# A nanobody on the helices of EnvC

Let's begin with the surface the binder covers. It is a mostly helical patch of the murein hydrolase activator EnvC, from Enterobacter sp. CGMCC 5087, where leucines, an isoleucine and an alanine lie among glutamines and charged side chains.

Here is the target: MQQAGDATAAGIREGVSVAQQRQQEKLDLQLRISSLRSEMGAQADMTRRQAIARQIQQLEARRSRL

And here is the starting nanobody: QVQLVESGGGLAKPGGSLRLSCVATGTSIFLTPVGWYRQAPGKDRELVAEIKGLFMTNYADSVKGRFTISRDDAKNAVYLQMSDLKSEDTAVYYCNIKLQGYRNGPLVRNDYWGQGTRVTVSS

Computed backbone of the complex, before any changes:
Amino acid sequence: MQQAGDATAAGIREGVSVAQQRQQEKLDLQLRISSLRSEMGAQADMTRRQAIARQIQQLEARRSRL
Amino acid sequence: QVQLVESGGGLAKPGGSLRLSCVATGTSIFLTPVGWYRQAPGKDRELVAEIKGLFMTNYADSVKGRFTISRDDAKNAVYLQMSDLKSEDTAVYYCNIKLQGYRNGPLVRNDYWGQGTRVTVSS
Repeated sequence: MQQAGDATAAGIREGVSVAQQRQQEKLDLQLRISSLRSEMGAQADMTRRQAIARQIQQLEARRSRL
Repeated sequence: QVQLVESGGGLAKPGGSLRLSCVATGTSIFLTPVGWYRQAPGKDRELVAEIKGLFMTNYADSVKGRFTISRDDAKNAVYLQMSDLKSEDTAVYYCNIKLQGYRNGPLVRNDYWGQGTRVTVSS
């Protein structure tokens, strides 16, 4: 059974090397982390801020493993 | 390849409700800017609603309080709950996602669109 290739981080075409895919995922994660930090700074609801912070931590952990 | 499939359009009476769905395949929509646009006959396509990030939403003034955009990450889908429908809501509704990447050097955003679902509001 074939697992589908996952381009979710960048939405960029299959056909790039494994190294390029890893670099694109790192850049996409950094973009998403930066966007979430901006959203967190604008969010007054503490429960929502904490949810955003948890998501940032998960993405930072994933980026560090690349 | 990225595909977006809209559904849920149809005929409604003024004051009624419809729920539009858009299912994406070929990419994850998680944390990707996603939205609904509409185009009425003789008019330009306009933004109806969008989600950015986890909680950031924008609505056109004409639909605020009546429409709600939401996302289901597990189903890779975005929804538009339409309530208190009016004749001016008659349009073809399009799902949109904006993907980013460095494929050709500088950061670029690629827009992907569905084929649309028609909403008609009439007595």

All the structures and outcomes we discuss come from computation, with nothing measured. Numbering runs sequentially along each chain, without an antibody scheme.

At the start, the binder's CDR1 rests F30 on target Q55 and L31 on target L36, while its T32 hydrogen-bonds to target R32. In CDR2, L54, F55 and M56 make backbone hydrogen bonds to target E39. L54 also lies against target L36, I52 and Q55, and F55 against target R48, A51 and I52. From CDR3, Y102 meets target L27. Every substitution is in the binder, and each mutant is built on the running best.

## 1. F30Y/F55Y/Y112T

F30Y/F55Y/Y112T ranks far worse than the start. The phenylalanine on target Q55 and the one on target R48, A51 and I52 each gain a hydroxyl, and the binder can no longer be placed reliably. Burying those polar groups may be costly, though we cannot exclude Y112T, at a position without steady contact.

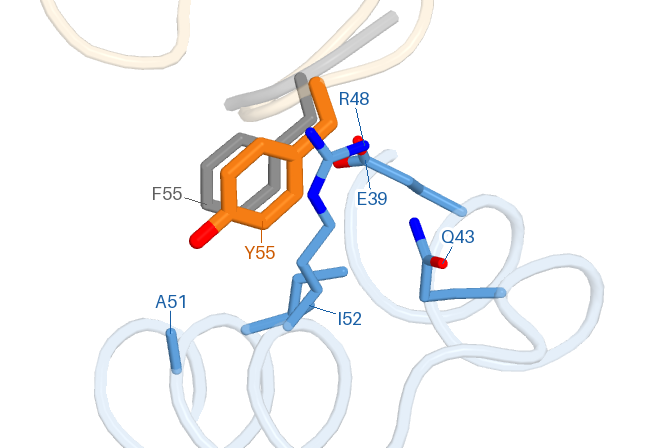
F55Y beside target E39, R48, A51 and I52, with the old side chain gray, the new one orange and target residues blue. Each close-up shows one of several predicted models, with close polar atoms joined by dashes; the text counts only contacts that most of the models share.

## 2. L31R/K52D/L107F

With L31R/K52D/L107F, predicted affinity decreases sharply. No dependable pose emerges, so we can only infer why. Arginine brings charge to a hydrophobic contact with target L36, and aspartate may repel target E39, which binder K52 grazes.

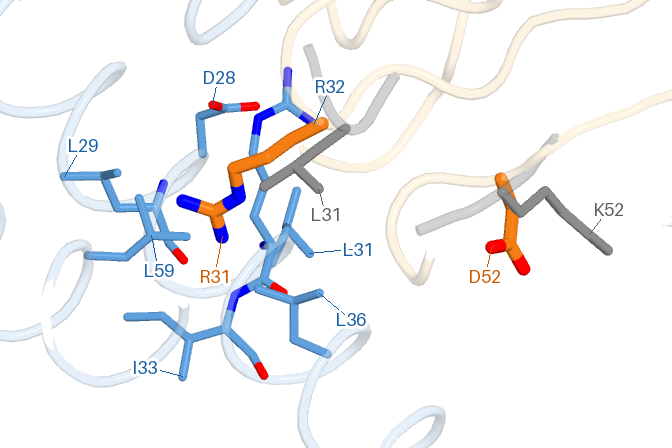
L31R and K52D laid onto the earlier pose, with target residues including R32, L36 and L59.

## 3. L54F/G101L/L107P

The calculation strongly disfavors L54F/G101L/L107P and leaves its placement uncertain. A rigid ring may not fit where leucine sits among target L36, I52 and Q55. Losing a glycine and adding a proline could also reshape CDR3.

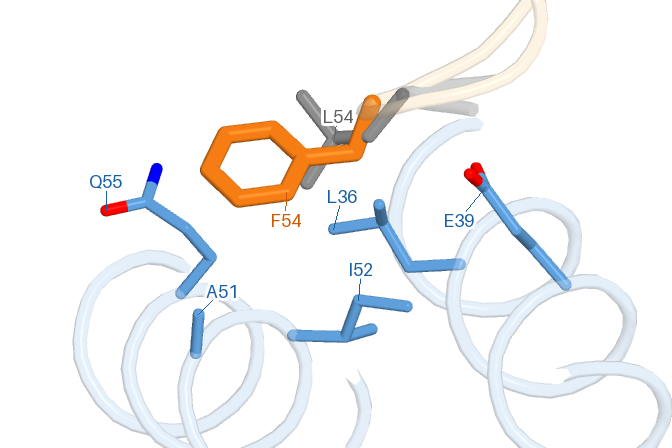
L54F among target L36, E39, A51, I52 and Q55.

## 4. S28P/L31I/L54F

S28P/L31I/L54F is far inferior by the score. Again we have phenylalanine at binder position 54 and no trustworthy pose. That raises suspicion without settling it, since CDR1 also gains a proline and different branching against target L36.

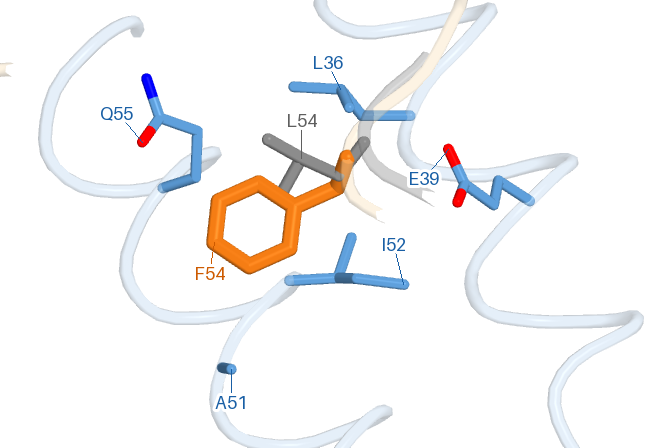
This mutant's L54F, with target L36, I52 and Q55.

## 5. G53L/F55L/Y102N

Predicted affinity is much lower for G53L/F55L/Y102N, whose pose is unresolved. The binder gives up the rings that cover target I52 and L27. Leucine in place of glycine may also crowd CDR2 beside target E39.

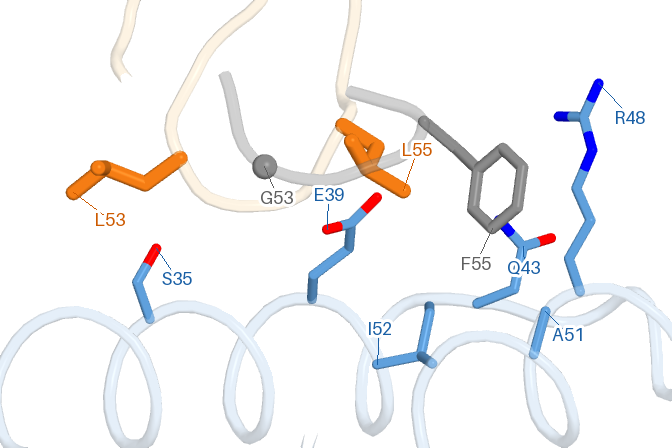
F55L and G53L laid onto the earlier pose, near target S35, E39, R48 and I52.

## 6. Y102W/P106V/Y112M

Y102W/P106V/Y112M ranks better and replaces the start as the running best. The pose shifts, and binder W102 keeps the packing on target L27 while adding a backbone hydrogen bond to target D28. Positions 106 and 112 have no steady contact before or after. The broad indole, well suited to covering a leucine, is a plausible contributor, but the substitutions arrive together.

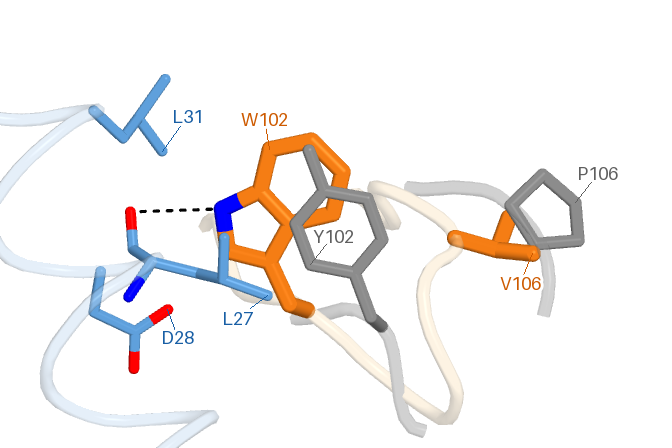
Y102W and P106V, with target L27, D28 and L31.

## 7. F30W/F55Q/M56H

F30W/F55Q/M56H is heavily disfavored by the calculation, which finds no convincing pose. Polar glutamine probably substitutes poorly for the ring on target A51 and I52. The side chains against target Q55 and E39 change too, so the blame may be shared.

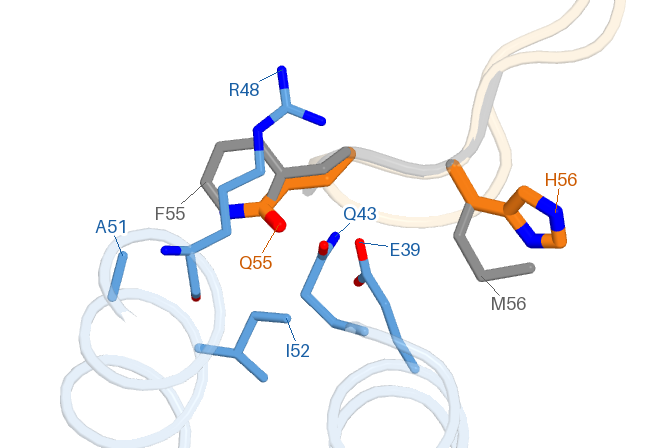
F55Q and M56H laid onto the earlier pose, near target E39, R48, A51 and I52.

## 8. L31A/F55H/G101L

For L31A/F55H/G101L, predicted affinity decreases greatly, and the binder's position becomes doubtful. Alanine may be too short to reach target L36. Histidine keeps a ring at binder position 55, but a smaller, more polar one that may suit target I52 less.

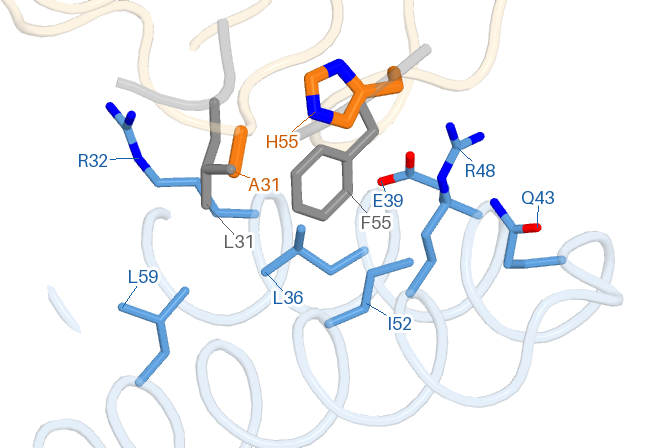
F55H and L31A, with target L36, E39, R48 and I52.

## 9. K52E/M56Y/G101K

K52E/M56Y/G101K ranks far below the running best and has no reliable pose. As in mutant 2, an acid replaces the lysine near target E39, suggesting repulsion. Any attraction between the new K101 and target D28 fails to rescue the combination.

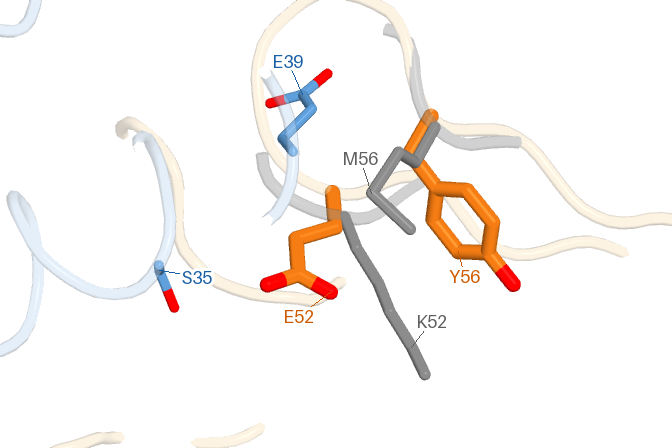
M56Y and K52E laid onto the earlier pose, beside target S35 and E39.

## 10. L31M/M56F/M112Y

By the score, L31M/M56F/M112Y is greatly inferior. Yet in the shifted pose, binder M31 keeps target L36 and adds target R32, while F56 retains both the packing and the backbone bond at target E39. Position 112 still has no steady partner. These contacts do not explain the loss.

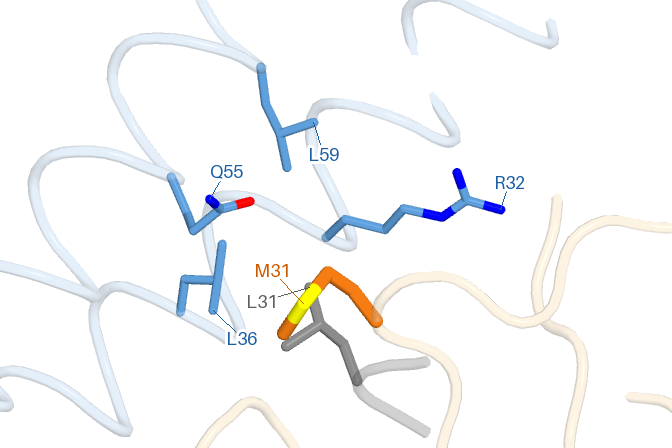
L31M with target R32, L36, Q55 and L59.

## 11. V34I/M56K/D111E

Predicted affinity increases with V34I/M56K/D111E, and we carry all three forward. Binder K56 keeps methionine's contacts with target E39 and adds a positive charge that plausibly complements the acid. I34 and E111 make no steady contact but could act indirectly. As the pose shifts, binder L54 trades target L36 and Q55 for A51, and binder N104 gains a backbone hydrogen bond to target Q24.

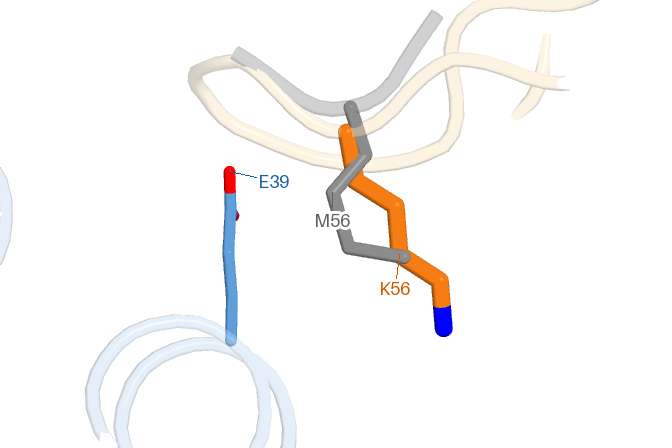
M56K beside target E39.

## 12. S28R/N58D/N110Y

S28R/N58D/N110Y is favored by the calculation and becomes the running best. None of these positions steadily touches the target, before or after, so the effect seems indirect. The pose shifts: binder W102 gains packing on target Q24, loses it on target L31, and exchanges its backbone bond to target D28 for a side-chain hydrogen bond. Binder N104 loses its bond to Q24. We cannot tell which substitution is responsible.

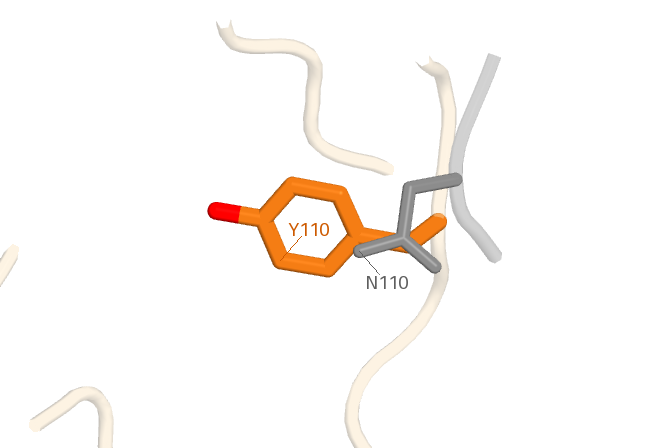
N110Y, with no target residue close enough to draw.

## 13. L54Q/F55I/K56R

L54Q/F55I/K56R has much lower predicted affinity and cannot be placed with confidence. Arginine preserves the charge beside target E39, so suspicion falls more on the pair covering target A51 and I52, where one residue turns polar and the other loses its ring.

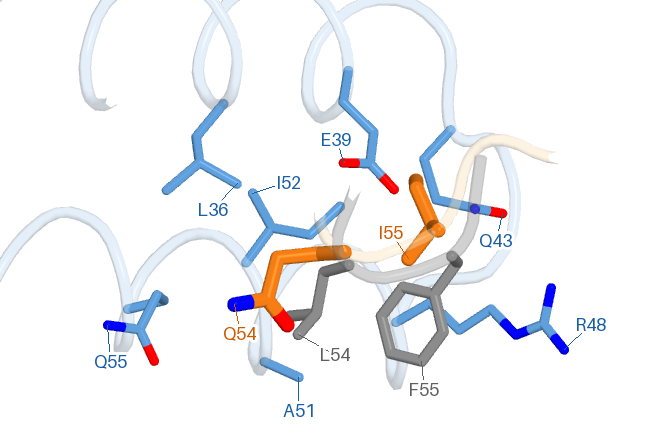
L54Q and F55I laid onto the earlier pose, near target E39, R48, A51 and I52.

## 14. F30N/G53K/G105P

F30N/G53K/G105P ranks much worse. The binder adopts a different pose, in which none of the new residues holds a contact and position 30 has left target Q55. The glycines, which only brush target E39 and Q24, may permit loop shapes that lysine and proline resist.

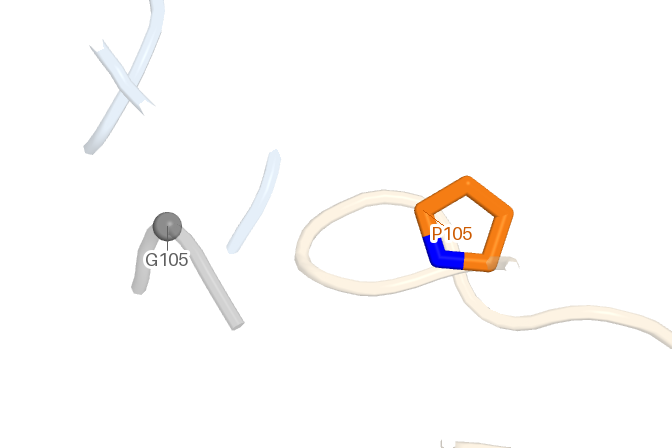
G105P, with the old binder laid onto the new pose and no target residue close enough to draw.

## 15. L31H/L54V/L107I

The calculation strongly disfavors L31H/L54V/L107I, and no clear pose results. Histidine brings polarity to the contact with target L36, while the shorter valine may fall short of target A51 and I52. Binder L107 only skims the target, so its replacement is harder to judge.

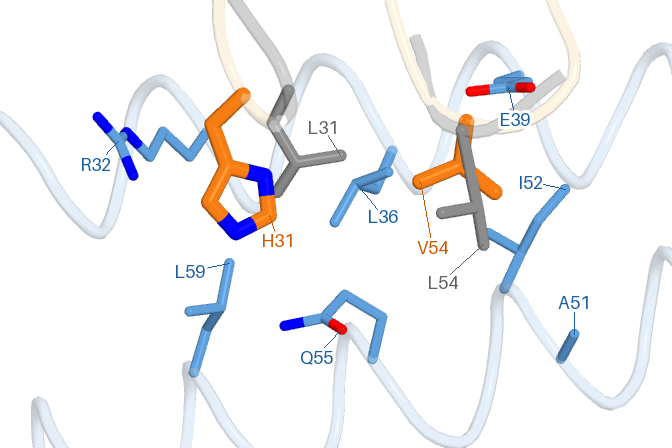
L54V and L31H laid onto the earlier pose, near target L36, A51, I52 and Q55.

## 16. L31M/K56S/W102Y

Predicted affinity is far lower with L31M/K56S/W102Y, although much of the interface survives. Binder M31 keeps target L36 but loses Q55, and S56 holds target E39 without a positive charge. Binder Y102 loses the contacts with target D28, while packing on target Q24, L27 and L31 and making a backbone bond to Q24. Binder L107 also settles on target L31. Perhaps these gains cannot replace the lost charge and hydrogen bond at the two acids.

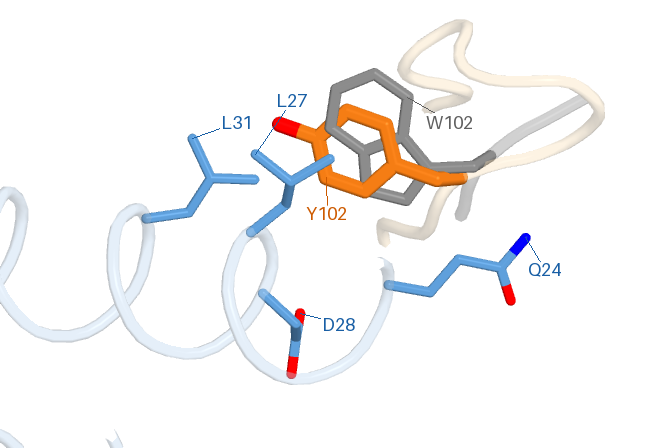
W102Y beside target Q24, L27, D28 and L31, with the old binder laid onto the new pose.

## 17. L31H/L54K/W102N

L31H/L54K/W102N is much inferior by the score. In a different pose, binder H31 and K54 have no steady contacts. Binder N102 touches target Q24 and makes a backbone bond to target D28, but leaves L27. Making these hydrophobic anchors polar probably removes what holds the earlier arrangement.

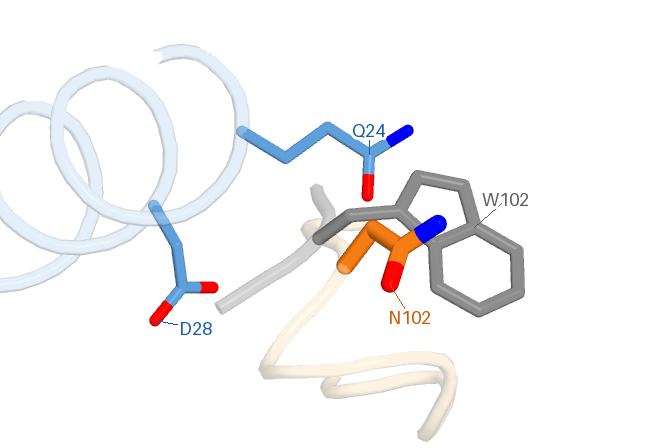
W102N beside target Q24 and D28, with the old binder laid onto the new pose.

## What this target wants

The best design overall is mutant 12, which ranks far better than the start and has a confidently predicted interface. It combines Y102W/P106V/Y112M, V34I/M56K/D111E and S28R/N58D/N110Y.

Here is its sequence: QVQLVESGGGLAKPGGSLRLSCVATGTRIFLTPIGWYRQAPGKDRELVAEIKGLFKTDYADSVKGRFTISRDDAKNAVYLQMSDLKSEDTAVYYCNIKLQGWRNGVLVRYEMWGQGTRVTVSS

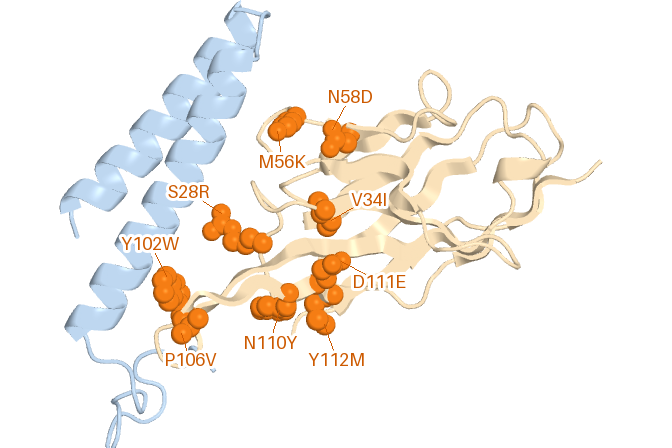
The final complex, with the target pale blue, the binder pale orange and side chains that differ from the start as orange spheres.

So what do the predictions favor? In CDR2, they favor backbone hydrogen bonds from positions 54 to 56 to target E39, with leucine at 54 and phenylalanine at 55 covering target A51 and I52, and lysine at 56 beside the acid. In CDR1, they favor hydrophobic F30 and L31 against target Q55 and L36. In CDR3, they favor tryptophan at 102, which covers target Q24 and L27 while hydrogen-bonding to target D28.

They disfavor mutants that make these anchors smaller or more polar, enlarge binder L54, put an acid at binder position 52, or replace the loop glycines. Because substitutions always come in groups, each preference is an inference. Within that limit, the predictions favor keeping the hydrophobic anchors and offering the target's two acids complementary partners.